User: The target is a DUF86 domain-containing protein from Pseudomonadota.

Target sequence: MSAPRLPDYLEHMAQAASDACTFVDGLDKAAFLSDRRTQQAVVMSLIILGEAATKVMDAHPDFAQAHSAVPWRGMRGMRNRIAHGYFDINLDVVWDTVQIALPELLRQLPVLCRAVQIGSGQDDLPGAASG

Starting nanobody, numbered sequentially along the chain: QVQLVESGGGLVQAGGSLRLSCAASGRTSSIDAMGWFRQAPGKEREFVAAILKRPGSTYYADSVKGRFTISRDNAKNTVYLQMNSLKPEDTAVYYCAANNNYWLGDSAELYDYWGQGTQVTVSS

Structure prediction before any mutation:
């Protein structure tokens, strides 16, 4: 078990989310639902994403709480659902996740990565809206 | 700040039908999905059905497929659970649940908001 490293987990999340979006780029839903190879690639990306998010929640709970707009529990829940059986995977949910949830996550992650890189508690976000 | 209020529970004979409603209030524009869970005495809470606000995809537990239908009134921020062909094993407290992050499925941890529950009792 490697030392828990928050920047690595965030990078894994970003890569997995970006990969999933890239894999479906140019497809409509009907094409996705009939493309088993792409479905499997996206599902693997969601597993990686959920595992990395779980590591953040477990090893860095204060960080996850500080960034509660990120859907930590949702990412863990998706990984857990996939891990408990392939019969339970609803591809409509997978498609909606990639089309709607992942682009928002990708918008959020650079802020998180910057917060980790600047280090712990230094205030450098003048004009950031609270709330 | 989302409040969920269930209604429509009650006592019904086996083979009968019942329609549950869940009205959402508060910051309802942030709700992305709504669903129903149920809990029988001595059992864990289990998933029943869910519906996404957009594009309206629905999911059902295998035990209720073909008998229950979830639907949504977008204008009223209300979801309904039409329960047909009811069986004694459907007896439970039914809970409405919602989330605001498009991460939906059959796990209770995905849902941020919960109602107080409504009792459904199916007599033989």
């Amino acid at each position: 078990m490697s030392a828990p490293r928050l920047p690595d987990y965030l990078e894994h999340m970003a890569q997995a989310a970006s990969d999933a979006c890239t894999f479906v780029d140019g497809l409509d839903k009907a094409a996705f639902l009939s493309d088993r190879r792409t479905q499997q690639a996206v599902v693997m990306s969601l597993i990686i994403l959920g595992e990395a998010a779980t590591k953040v929640m477990d090893a860095h709970p204060d960080f996850a709480q500080a960034h509660s707009a990120v859907p930590w529990r949702g990412m863990r829940g998706m990984r857990n659902r996939i891990a408990h059986g392939y019969f339970d995977i609803n591809l409509d949910v997978v498609w909606d996740t990639v089309q709607i949830a992942l682009p928002e996550l990708l918008r959020q992650l650079p802020v998180l990565c910057r917060a980790v890189q600047i280090g712990s508690g230094q205030d450098d976000l003048p004009g950031a809206a609270s709330g | 700040q989302v409040q969920l209020v269930e209604s429509g529970g009650g006592l019904v004979q086996a083979g009968g039908s019942l329609r549950l409603s869940c009205a959402a209030s508060g910051r309802t524009s942030s709700i992305d999905a709504m669903g129903w869970f149920r809990q029988a005495p001595g059992k864990e809470r289990e998933f029943v059905a869910a519906i996404l606000k957009r594009p309206g995809s629905t999911y059902y537990a295998d035990s209720v497929k073909g008998r229950f239908t979830i639907s949504r009134d977008n204008a009223k921020n209300t979801v309904y659970l039409q329960m047909n062909s009811l069986k004694p094993e459907d007896t439970a407290v039914y809970y409405c649940a919602a989330n605001n992050n498009y991460w939906l499925g059959d796990s209770a941890e995905l849902y941020d908001y919960w109602g107080q529950g409504t009792q459904v009792t199916v007599s033989s």

All structures and binding effects here are computed predictions, not experimental findings.

Would you expect S57E, N101P and L110R together to help this binder engage the target?

Expert: No, they are predicted to hinder engagement. In the parent, the best design so far, CDR2's S57 hydrogen-bonds to target D96, while in CDR3, N101 rests on target P71 and L110 on target G74 and G77. The variant has no reliable modelled placement, and no single mutation can be blamed.

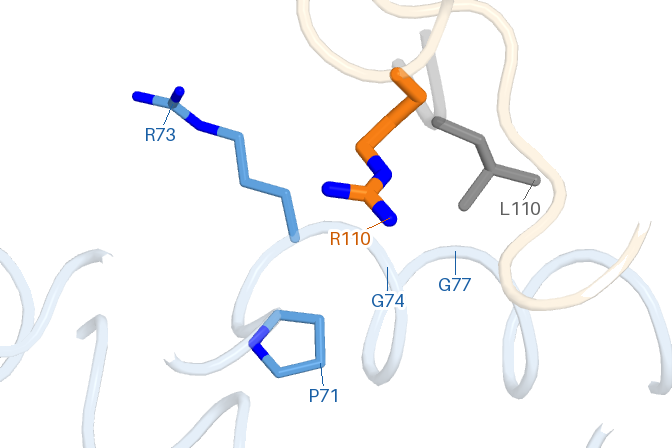
L110R near target P71, R73, G74 and G77, with the old side chain gray, the new one orange and target residues blue. Throughout, dashed lines are the polar contacts of just the one model drawn; a bond that most other predictions lack is treated as absent in the text.

User: Would you expect Y102F to loosen the binder's hold?

Expert: No, the predicted hold is about the same, so the parent stays. This CDR3 tyrosine lies against target I100 and A101, and phenylalanine against P71 and A101. The hydroxyl seems dispensable here.

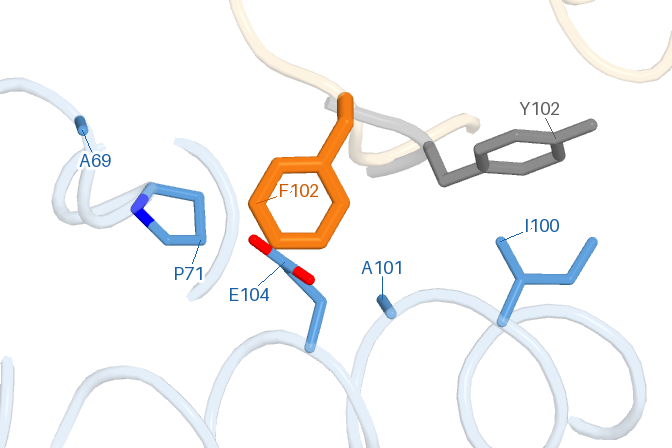
Y102F beside target P71, I100 and A101.

User: Tell me whether W103I affects binding.

Expert: It seems to: predicted binding weakens. The binder's W103, in CDR3, occupies a largely nonpolar pocket formed by target L49, P71, G74, M75, M78, T97, A101 and L102. Isoleucine yields no dependable bound structure, perhaps because its short, branched side chain cannot replace a broad ring.

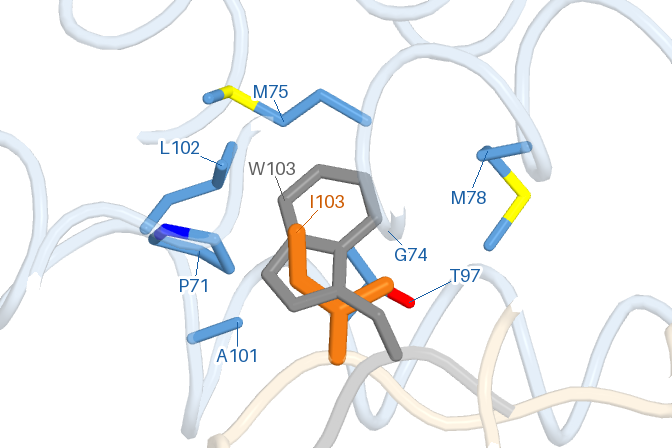
W103I among target P71, M75, M78 and A101.

User: If the binder carried P55T, Y59N and D106P, would binding get stronger?

Expert: No, it is expected to weaken instead. In the parent's CDR2, P55 grazes target D96 and Y59 lies against target N90 and V93, while CDR3's D106 forms a salt bridge with target R81. The variant cannot be placed with confidence. Losing the ring, losing the charge or moving prolines within the loops could each contribute.

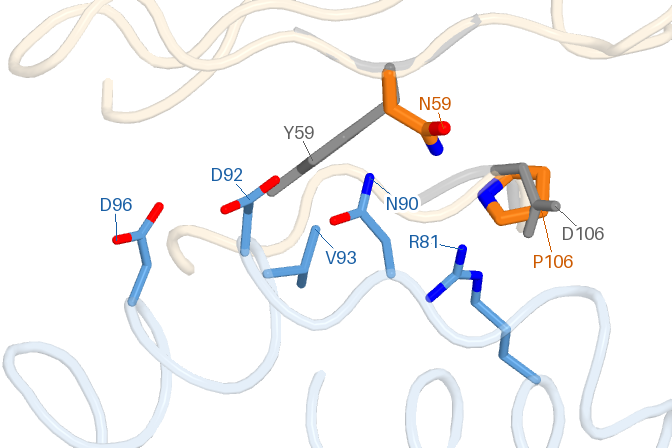
Y59N and D106P laid onto the parent's pose, near target R81, N90 and V93.

User: Before I put W103V on the order sheet, does it hurt binding?

Expert: Yes, predicted binding suffers, and no convincing complex emerges. Valine is even smaller than isoleucine and probably underfills the space that tryptophan occupies among target M75, M78 and A101.

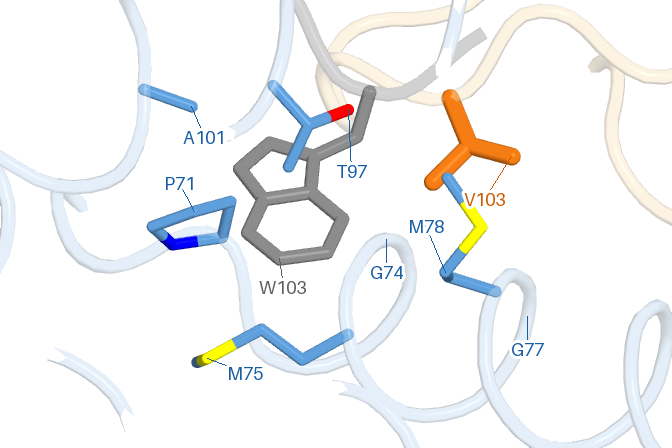
W103V among target G74, M75, M78 and T97.

User: Would you expect W103F to help the binder engage?

Expert: Yes, it is predicted to help, and this variant becomes the parent. Phenylalanine keeps the contacts with target P71, G74, M75, M78, T97 and A101, though not L49 or L102. Binder Y59 also gains contact with target D92 and a hydrogen bond to D96. A smaller flat ring may suit the pocket while letting CDR2 settle better.

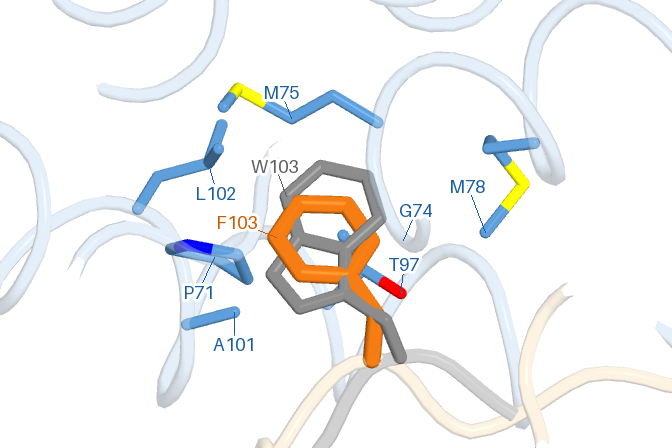
W103F among target P71, M75, M78 and A101.

User: Would you expect F103L to loosen the hold?

Expert: Yes, the modelled hold loosens. The parent's ring sits among target M75, M78 and T97, whereas leucine leaves the binder's position uncertain. With isoleucine and valine also faring poorly, the pocket appears to prefer an aromatic ring over hydrophobicity alone.

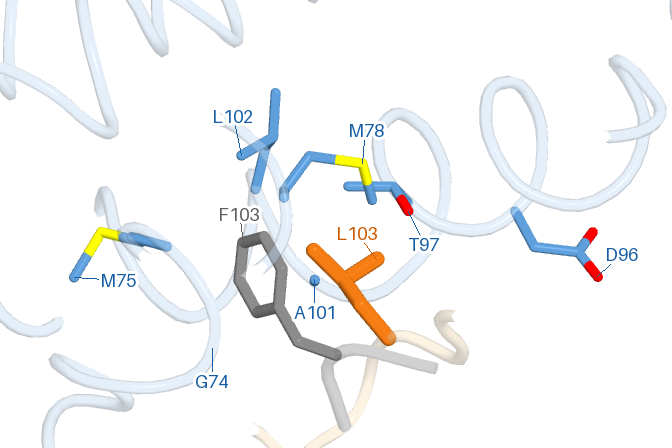
F103L laid onto the parent's pose, near target M75, M78 and T97.

User: Tell me whether D106Q affects binding.

Expert: It seems to: predicted binding weakens sharply. Binder D106 lies against target R81 and pairs with its positive charge. Neutral glutamine cannot form that salt bridge, a likely cause, although the variant's own contacts cannot be reliably assigned.

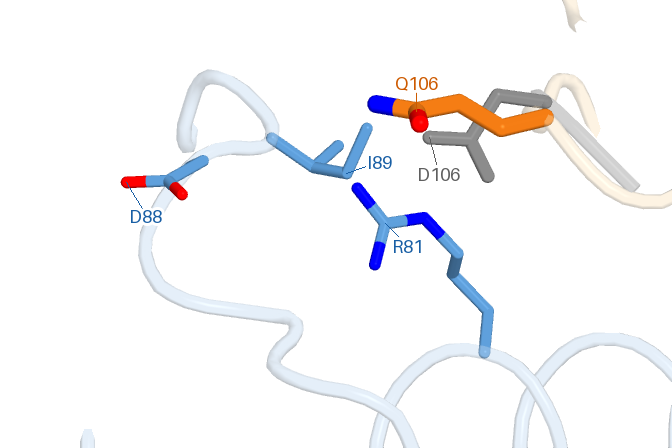
D106Q laid onto the parent's pose, near target R81, D88 and I89.

User: If the binder carried E109R, would binding get stronger?

Expert: No, it is predicted to become much weaker. In CDR3, E109 forms a salt bridge with target R76, touches G77 and hydrogen-bonds to N80. No trustworthy arrangement emerges with arginine, whose positive charge is probably repelled by this arginine-rich target helix.

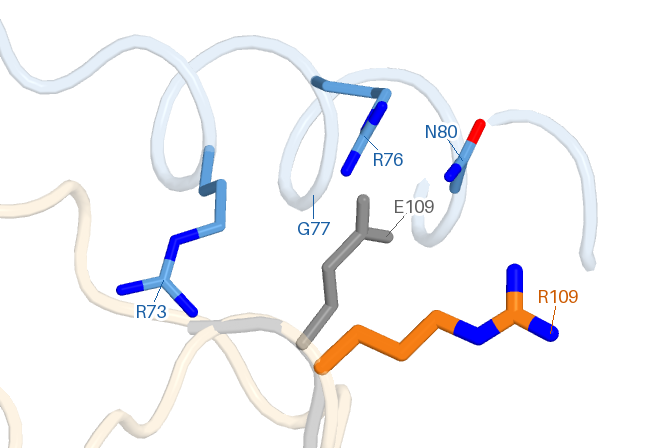
E109R laid onto the parent's pose, near target R73, R76, G77 and N80.

User: Before I order L110S, does it hurt binding?

Expert: No, it actually helps in the predictions, and it joins the parent. CDR3's L110 covers target G74 and G77; serine only brushes G74, and binder S107 now meets target G77. Glycines leave the helix backbone exposed, so a smaller residue may let the loop lie more comfortably against it.

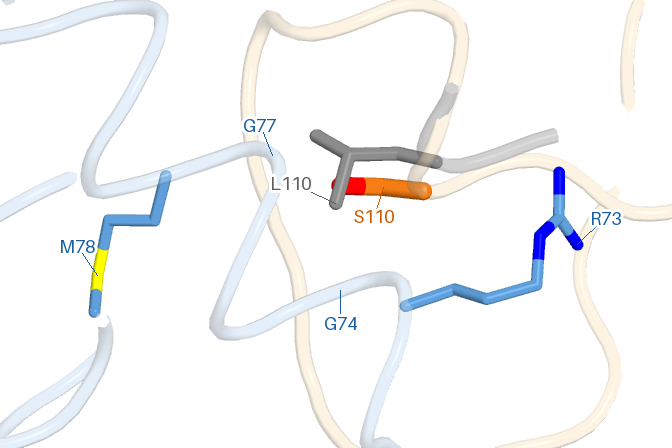
L110S beside target R73, G74, G77 and M78.

User: Would you expect N101K, Y102F and L104M together to help engagement?

Expert: Yes, they are expected to help, and all three CDR3 mutations carry forward. Binder K101 keeps the contact with target P71 and adds A69. In the parent, Y102 touches target P71, A101, E104 and L105 and hydrogen-bonds to Q108; F102 lies on target D96 and T97 instead. Where binder L104 only skims target V93 and T97, M104 nestles against M78, I82 and V93, with a backbone hydrogen bond to T97. Binder L52 and F103 also gain contact with target D96 and L102, respectively.

Flexible methionine plausibly suits that nonpolar patch, but the credit belongs to the set, particularly since Y102F alone appears neutral in the starting design.

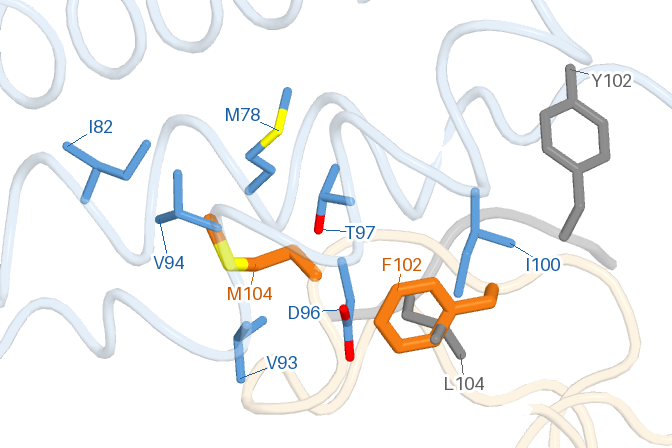
Y102F and L104M near target M78, I82, V93, D96 and T97.

User: Would you expect G105L to loosen the hold?

Expert: Yes, the predicted hold loosens. Either residue at this CDR3 position hardly reaches target V93. Binder F102 gains target A101 and M104 gains target T97, but M104 loses target I82 and binder L52 loses target D96. Binder D62 also moves away from the like-charged target D88. These mixed changes offer no clear explanation.

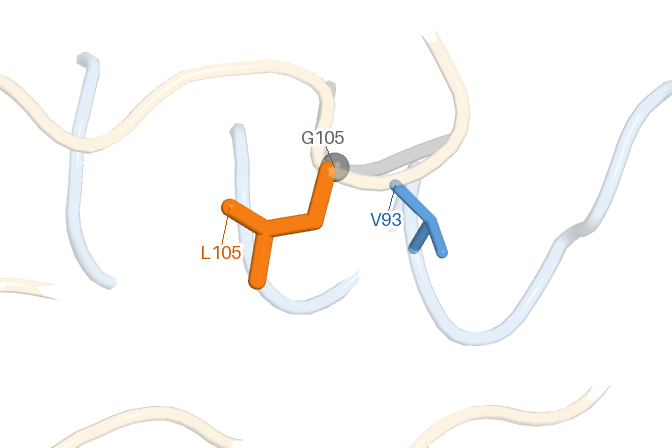
G105L beside target V93.

User: Tell me whether S57T affects binding.

Expert: It seems to: computed binding weakens greatly. Binder S57 hydrogen-bonds to target D96, which threonine scarcely contacts. Threonine retains a hydroxyl, but its extra methyl may spoil the bonding geometry in this parent.

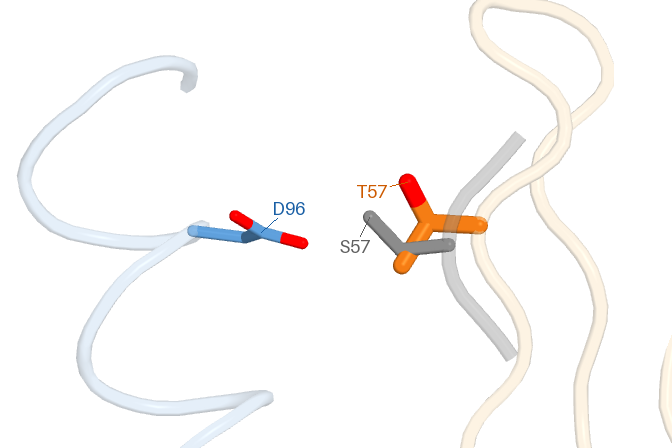
S57T beside target D96.

User: If the binder carried S57T, G105L and S107T, would binding get stronger?

Expert: No, predicted binding stays about the same, and the parent is kept. Binder T57 again lacks the bond to target D96, L105 grazes target V93, and T107, like serine, rests on target G77. Binder Y60 gains a backbone hydrogen bond to target N90, while F102 and M104 add target A101 and T97, respectively. Binder L52 and F103 lose target D96 and L102, and binder D62 leaves target D88.

Two individually harmful mutations are thus tolerated in this combination. S107T may compensate, but no variant isolates it.

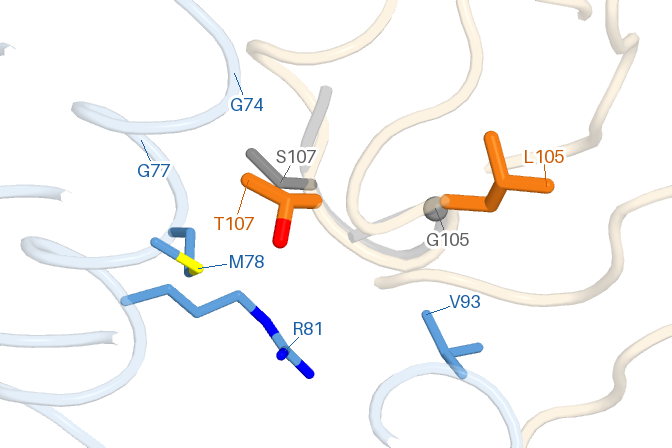
S107T and G105L near target G77, M78, R81 and V93.

User: Before I order R54A, Y59F and S110I together, do they hurt binding?

Expert: Yes, predicted binding suffers badly. Position 54 in CDR2 has little contact with target I100 either way. Binder Y59 touches target D92, V93 and D96, whereas F59 touches N90 and V93 and cannot hydrogen-bond to D96. Binder I110 sits more fully on target G74. Binder F102 also trades target D96 and T97 for A101, and F103 loses target L102. The missing hydroxyl and renewed bulk at 110 are both plausible causes.

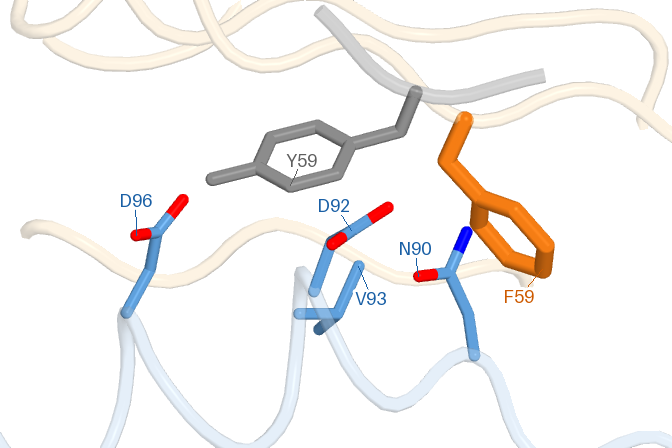
Y59F near target N90, D92, V93 and D96.

User: Would you expect D112N to help engagement?

Expert: No, it is predicted to hinder it. CDR3's D112 forms a salt bridge with target R73, while asparagine, similarly shaped but neutral, makes no lasting contact. Binder Y60 and D106 gain contacts, but L52, F102 and M104 lose some. The charge probably matters here.

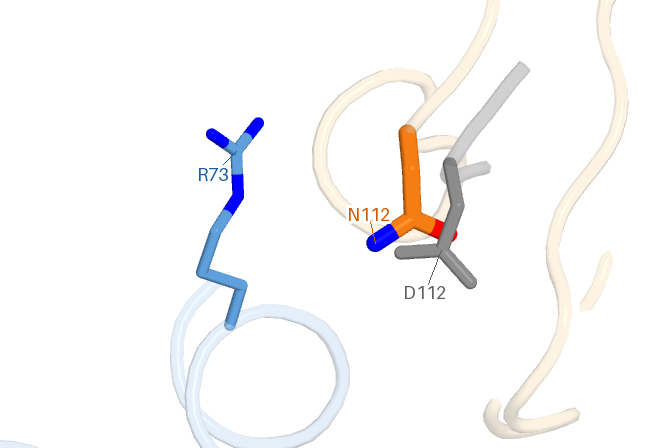
D112N beside target R73.

User: Would you expect A108E to loosen the hold?

Expert: No, the modelled hold is essentially unchanged, and the parent stays. Neither residue at this CDR3 position contacts the target consistently, so the added charge apparently has no partner.

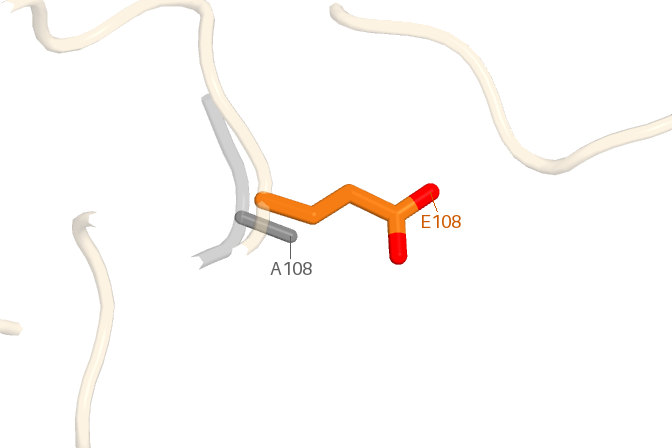
A108E, with no target residue close enough to draw.

User: Which design is best overall, and what does this target want from a binder?

Expert: The best carries N101K, Y102F, W103F, L104M and L110S. It is predicted to bind far better than the start, with moderate confidence in its modelled interface.

Its sequence: QVQLVESGGGLVQAGGSLRLSCAASGRTSSIDAMGWFRQAPGKEREFVAAILKRPGSTYYADSVKGRFTISRDNAKNTVYLQMNSLKPEDTAVYYCAANNKFFMGDSAESYDYWGQGTQVTVSS

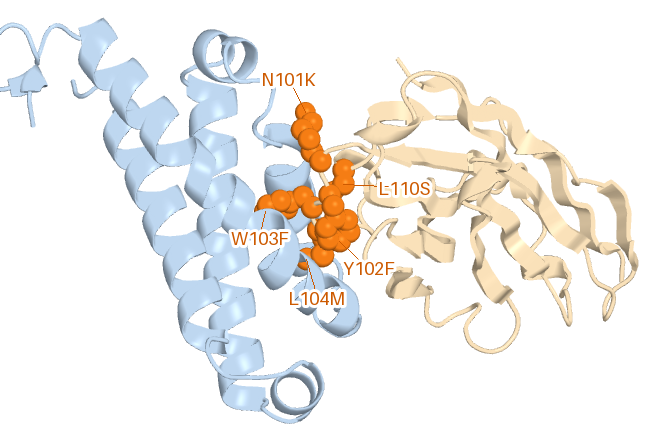
The whole final complex, with the target pale blue, the binder pale orange and side chains that differ from the start as orange spheres.

The predictions favor a nonpolar CDR3 center with polar contacts around it. Binder position 103 prefers an aromatic ring, phenylalanine best among those tried, in the pocket around target M75, M78 and A101. Binder K101, F102 and M104 are favored as a group that extends this packing. Acidic residues at binder 106, 109 and 112 pair with target R81, R76 and R73, respectively. In CDR2, the hydroxyls of S57 and Y59 bond to target D96, and at binder 110, small serine is favored opposite target G74.

The predictions argue against aliphatic residues at 103, neutralizing or reversing those acidic charges, and introducing S57T or G105L alone.